Sequence changes in a minibinder against beta-fructofuranosidase

The starting design is a 91-residue minibinder that lays its beta strands against strands and loops of a beta-fructofuranosidase from Enterobacteriaceae. All structures and outcomes described here are computed predictions, not experimental measurements.

Target sequence, possibly one domain of the enzyme: MVDGDTLALIYTGHKFHGDPSDEANLYQVQCLATSRDGIHFERQGIVVDTPPGMHHFRDPKVWREGDSWYMIVGARDGDTGQVRLYRSADLRQWHDAGVLDEAEKEMGYMWECPDFFALNGKHILMFSPQGLAAKGYQNRNLFQSGYLLGEWRPGQAFVREGEFVEMDHGHDFYAPQSFLTPDGRRIVIGWLDMWESPLPEQQDGWAGMLSLPP

Starting binder sequence: HSIFLRVTVIPDSPKDVVVTVEVKSKGLPVRVTPLGDDDEPVIVITLSEDEDGKTLIVIVIQISVFPDDDDDDDDGFRVHINIQIVIWRRS

Here is the predicted structure of the unmutated complex.
Amino acid sequence: MVDGDTLALIYTGHKFHGDPSDEANLYQVQCLATSRDGIHFERQGIVVDTPPGMHHFRDPKVWREGDSWYMIVGARDGDTGQVRLYRSADLRQWHDAGVLDEAEKEMGYMWECPDFFALNGKHILMFSPQGLAAKGYQNRNLFQSGYLLGEWRPGQAFVREGEFVEMDHGHDFYAPQSFLTPDGRRIVIGWLDMWESPLPEQQDGWAGMLSLPP
Amino acid sequence: HSIFLRVTVIPDSPKDVVVTVEVKSKGLPVRVTPLGDDDEPVIVITLSEDEDGKTLIVIVIQISVFPDDDDDDDDGFRVHINIQIVIWRRS
């Protein structure tokens, strides 16, 4: 993210209250680092603490809407995967805005690598669930990422409009991420597979072959 | 431009992995900056599209190993990779 002349990176800190091999001691926090040149970074510390009783709370995605910054974080609440939402005026002090969405039966116990963006008058919540039951569609169970379609406005709940849709055309697509180009296009890439895009100006070495239309 | 990024994860033991990151660009300078604590390898790869550094492509790669008893691997540890990309047009 860019805030004026400063590049801001938010990333997960993996921490332990004791024996690091014990999941009960794991907690995950969101940390800020800043840079004025994209080369030298200053660590600013923890900006979002782990919610009480939670051990898995990772993969922040941050965007700006109006005068506010928003962050989503993937989380596990018991055996329910969820995406949590936070709001900030300054990227430093973050306020809990609740659960953006969460798993119903068999939608996974942990939702990793969430992404959330507007597309064609709707909102897309992408994520990579752990523990999703493999039903009816063999050979697509190895890696499962996909999205929920719905409606959202700042200060309102996300209202999904259908079931989880797998992004399954390659069968080798996991943990998708999106980013905006300077010309306003949103590009989606997957990291577990190697893709060569025919788009010369937006080519990453393993950028996904899947582009969402504007 | 074309930028090629490949991340390869090779298990070395139940708690250790070897991660290889390959970046190919057409002569763009590449800078690699470690970020995060000693136990949290966060790598920032910065590429300049021009000689003045006015447009930067910043790739943030975090590789993590932590306990997760419900992961399908019998060793109880999860290898997790997160990648973020930012295109920054500086004034």

Binder V42, V44, V58 and V60 rest on target Y11, F41, L7 and L9, respectively. The binder's sixth strand runs from a charged patch (target R58, D59 and E112) to a nonpolar one (target F179 and I189). Below, target residues are marked as such, and all others belong to the binder.

1. Taken as a pair, H1G+E40F appears to favor predicted binding over the starting design. In a loop, F40 gives up the glutamate's hydrogen bond to the backbone of target H14 but still lies against target G13 and H14, a surface that may suit a flat ring. G1 grazes the target's C-terminus, where H1 has no stable contact. Neither change is tested alone, and both enter the running best.

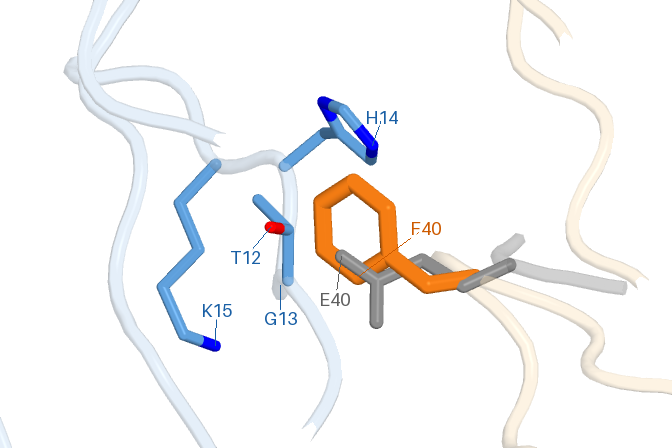
E40F beside target G13, H14 and K15, with the old side chain in gray, the new one in orange and target residues in blue. Throughout, dashed lines are the polar contacts of just the one model drawn; the text counts only contacts that most of the models share.

2. With R31K+D69W+D70I on the binder, predicted affinity roughly matches the running best. K31 meets target I39 as the arginine does. W69 removes a negative charge near target E23 and spreads over target F16, L26 and H56, while I70 forfeits a salt bridge to target R76. These effects may cancel, and the candidate is not kept.

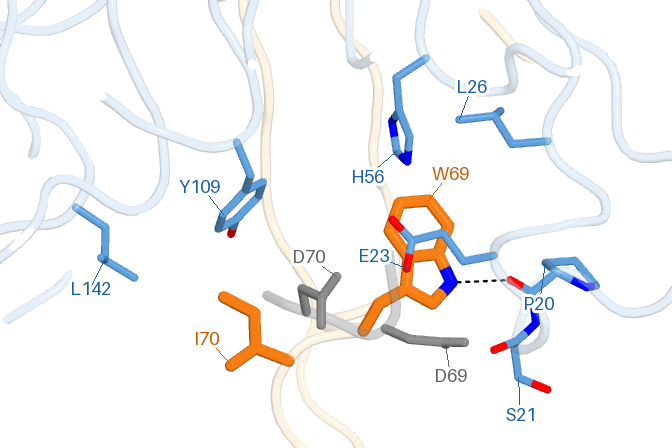
D69W+D70I with target P20, S21, E23, L26, H56 and Y109.

3. Consider D12K+Q62N+V86I. Relative to the running best, predicted affinity is raised. In the fifth strand, the shorter N62 keeps the hydrogen bond to the backbone of target T12 and adds packing there. I86 stays on target L7, and position 12 has no lasting contact in either form. Nearby, P14 and K15 settle against target F16. The credit cannot be divided, and all three changes carry forward.

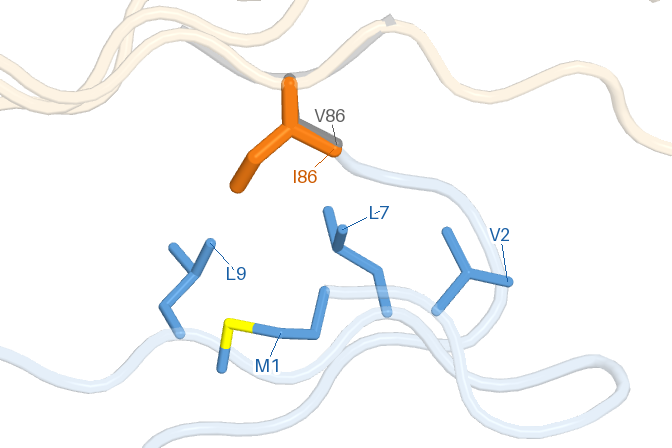
V86I with target M1, V2, L7 and L9.

4. The R6Y+V65E variant is predicted to bind worse. In the first strand, Y6 retains target M209 and adds target L199. E65, however, loses the backbone hydrogen bond that V65 makes to target H14, and P14 and K15 leave target F16. Glutamate favors strands less than valine does, which may unsettle this region, although Y6 could also contribute. Both changes are dropped.

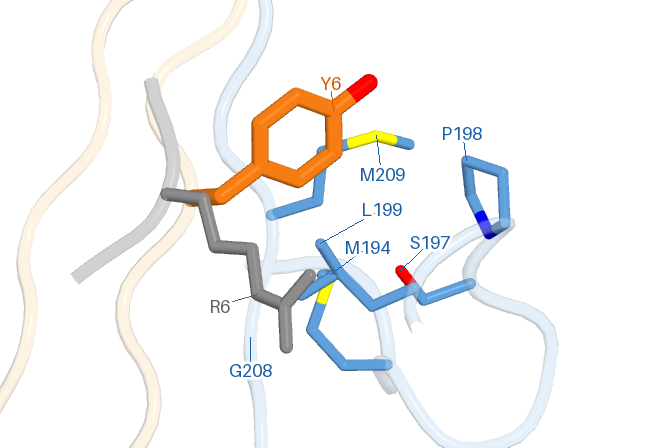
R6Y with target L199, G208 and M209.

5. After V7I+D69R, computed affinity is about the same. The backbone hydrogen bond at position 7 moves from target G208 to A207, and L5 loses its pairing with target L210. R69 removes a like charge near target E23 but also a salt bridge to target R76, plausibly an even trade. The running best stands.

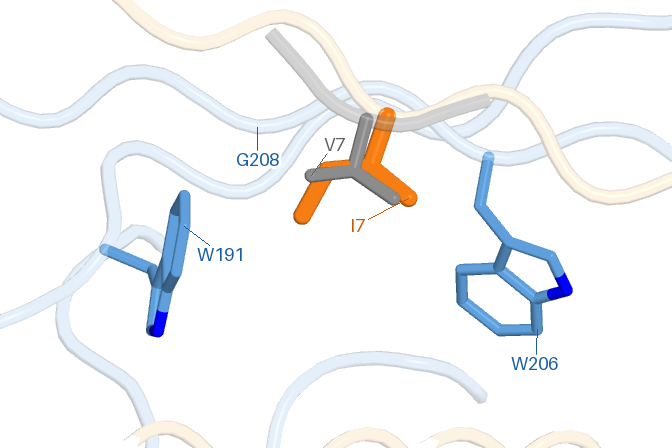
V7I with target W191, W206 and G208.

6. Taken together, P14L+G36A+H80S appears binding-neutral in the prediction. H80, in the sixth strand, fits against target R58, D59 and E112 and hydrogen-bonds to both acids, whereas serine keeps only the bond to target E112. A36 loses a backbone hydrogen bond to target R43, and L14 exchanges target F16 for S21. A regained salt bridge from D37 to target R43 may offset the losses. Nothing carries forward.

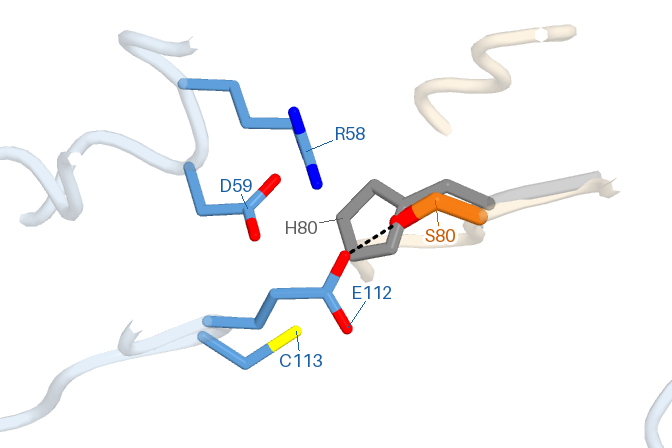
H80S with target R58, D59, E112 and C113.

7. With F40L+F66W on the binder, modelled affinity is level with the running best. L40 holds target Y11 and G13, while W66 keeps target L26, H56 and R58 and reaches target F16 and E23. Both let go of target H14. These sites seem to tolerate other bulky hydrophobic side chains, but the phenylalanines remain.

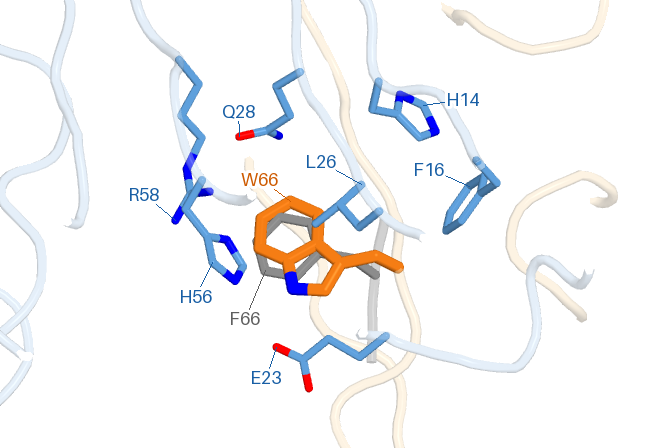
F66W with target H14, F16, E23, L26, H56 and R58.

8. Consider I3Q+D37N+V60H. Predicted affinity is neither raised nor lowered. Q3 still lies against target L212 and adds a backbone pairing with it. N37 loses a salt bridge to target K15, and H60 leaves the valine's nonpolar partner, target L9. The added backbone bonding may compensate, and the running best is unchanged.

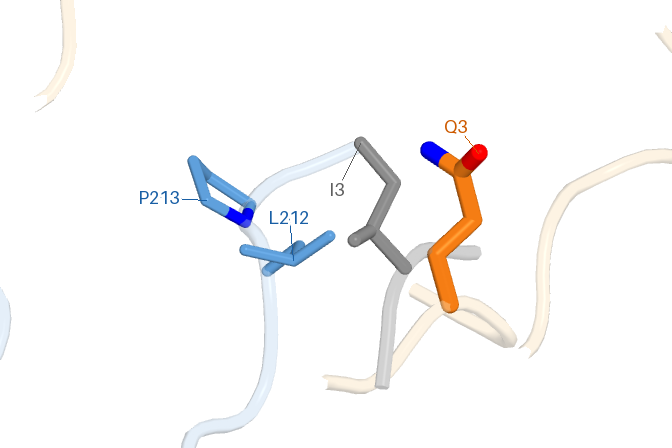
I3Q with target L212 and P213.

9. The G36S+F40D+D69K variant is expected to bind much like the running best. S36 loses the backbone hydrogen bond to target R43, D40 retains only target H14, and K69 has no stable contact in place of the aspartate's salt bridge to target R76. The contacts do not explain why these loop losses cost so little. The candidate is set aside.

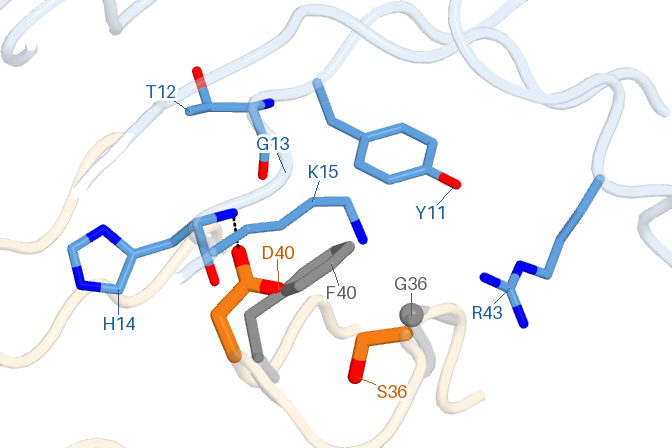
G36S+F40D with target Y11, G13, H14 and R43.

10. After S2H+S64F, predicted affinity is essentially the same. H2, like the serine, only brushes the target around L212. In the fifth strand, F64 extends from target H14 to T12 and R58, while H80 loses its contact with target R58. The ring may therefore redistribute packing more than add to it. Neither change is kept.

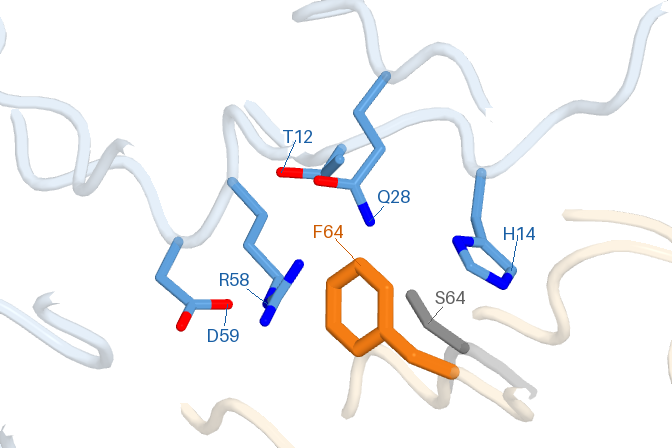
S64F with target T12, H14 and R58.

11. Taken as a set, T33S+V65E+D70N appears to disfavor predicted binding. S33 preserves the hydrogen bond to the backbone of target I39 and adds target F41, and N70 gains target Y109. As in candidate 4, E65 loses the backbone bond to target H14, and P14 and K15 leave target F16. The repetition makes V65E the likely cause, though it is never tested alone. The running best holds.

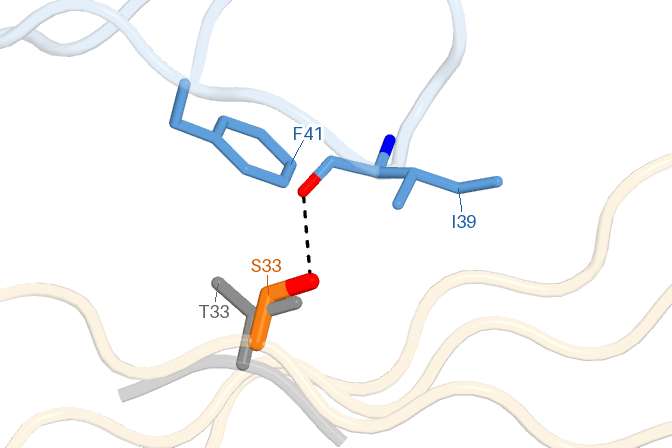
T33S with target I39 and F41.

12. With I85L+S91Q on the binder, computed affinity is on a par with the running best. L85 stays on target F179 and trades target I189 for L210, another nonpolar partner, while position 91 remains unengaged. The first strand loses backbone pairings at L5, V7 and V9 and gains others at G1 and I3, suggesting that it slides along the target. The candidate is not adopted.

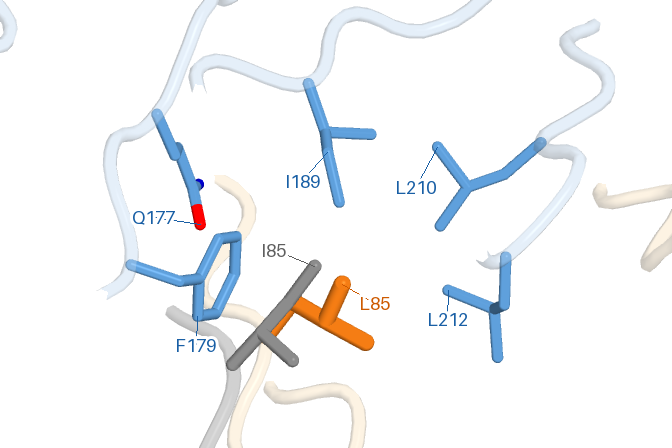
I85L with target Q177, F179, I189 and L210.

13. Consider G1H+H80S. Relative to the running best, predicted affinity is lowered. H1 skims the target's C-terminus much as glycine does, and S80 again keeps only the hydrogen bond to target E112. Because H80S is also part of the neutral candidate 6, either its cost is masked there or the return to H1 matters here. G1 and H80 stay.

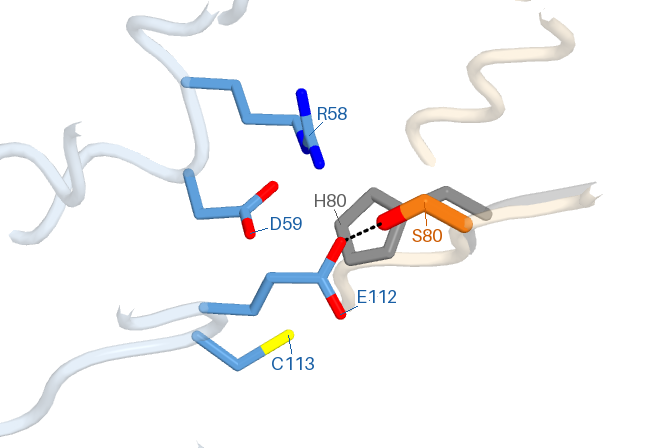
H80S beside target R58, D59 and E112.

14. The S2H+L47V+I87E variant is predicted to bind better. H2 now pairs with target L212 backbone to backbone and rests on target P214. E87 keeps target P182 but loses target F179, and position 47 has no stable contact before or after. Elsewhere, V7, I59 and I83 gain packing on target W191, L212 and Q177, respectively. S2H also occurs in the neutral candidate 10, so the gain may depend on the combination. All three changes carry forward.

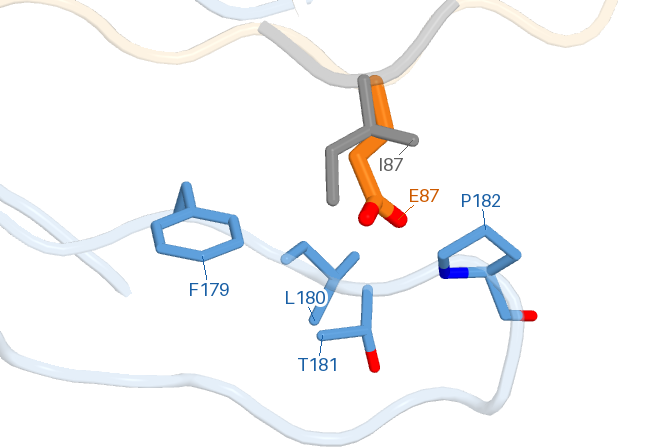
I87E with target F179, L180, T181 and P182.

15. After I3V+V44R+E87Q, predicted affinity is lower. In the fourth strand, V44 sits on target L9 and F41, whereas R44 finds no stable partner, plausibly because a long, charged side chain fits this nonpolar patch poorly. V3 still touches target L212 but loses the backbone pairing, and Q87 only grazes target P182. Any of these could contribute, and none is kept.

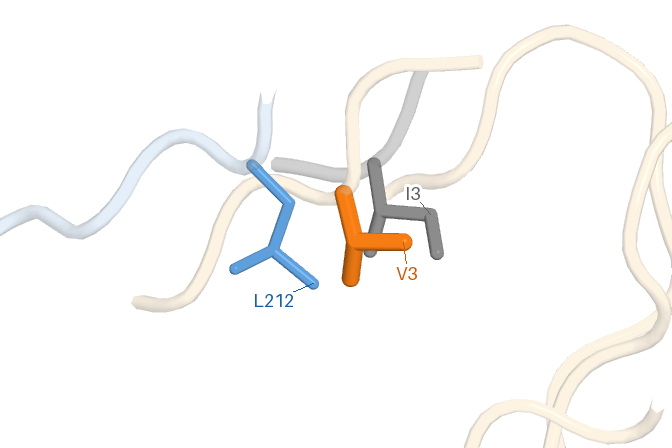
I3V with target L212.

The best design overall is candidate 14, which carries H1G+S2H+D12K+E40F+L47V+Q62N+V86I+I87E. It is predicted to bind far better than the starting design, and its interface is modelled with confidence.

Final binder sequence: GHIFLRVTVIPKSPKDVVVTVEVKSKGLPVRVTPLGDDDFPVIVITVSEDEDGKTLIVIVINISVFPDDDDDDDDGFRVHINIQIIEWRRS

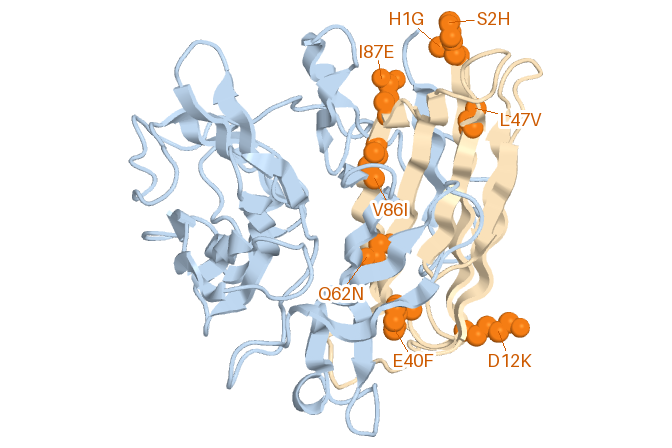
The whole final complex, with the target in pale blue, the binder in pale orange and side chains that differ from the start as orange spheres.

The predictions favor a binder whose first strand pairs through its backbone with target W206 to L212, supported by nonpolar side chains. In the best design, V7 and I81 cover target W191 and W206, V44 covers target L9 and F41, I85 meets target F179, and I86 and W88 meet target L7. Around target H14, they favor a strand-forming valine at 65 and accept either phenylalanine or tryptophan at 66. Phenylalanine packs broadly at 40, although leucine and aspartate also appear there in neutral candidates.

Polar sites are served by a short amide at 62 for the backbone of target T12, by R78 for target E112, and by H80 for target D59 and E112. Loop position 69 tolerates varied chemistry. On the evidence of combined changes, the predictions argue against glutamate at 65, arginine at 44, and serine at 80 together with histidine at 1.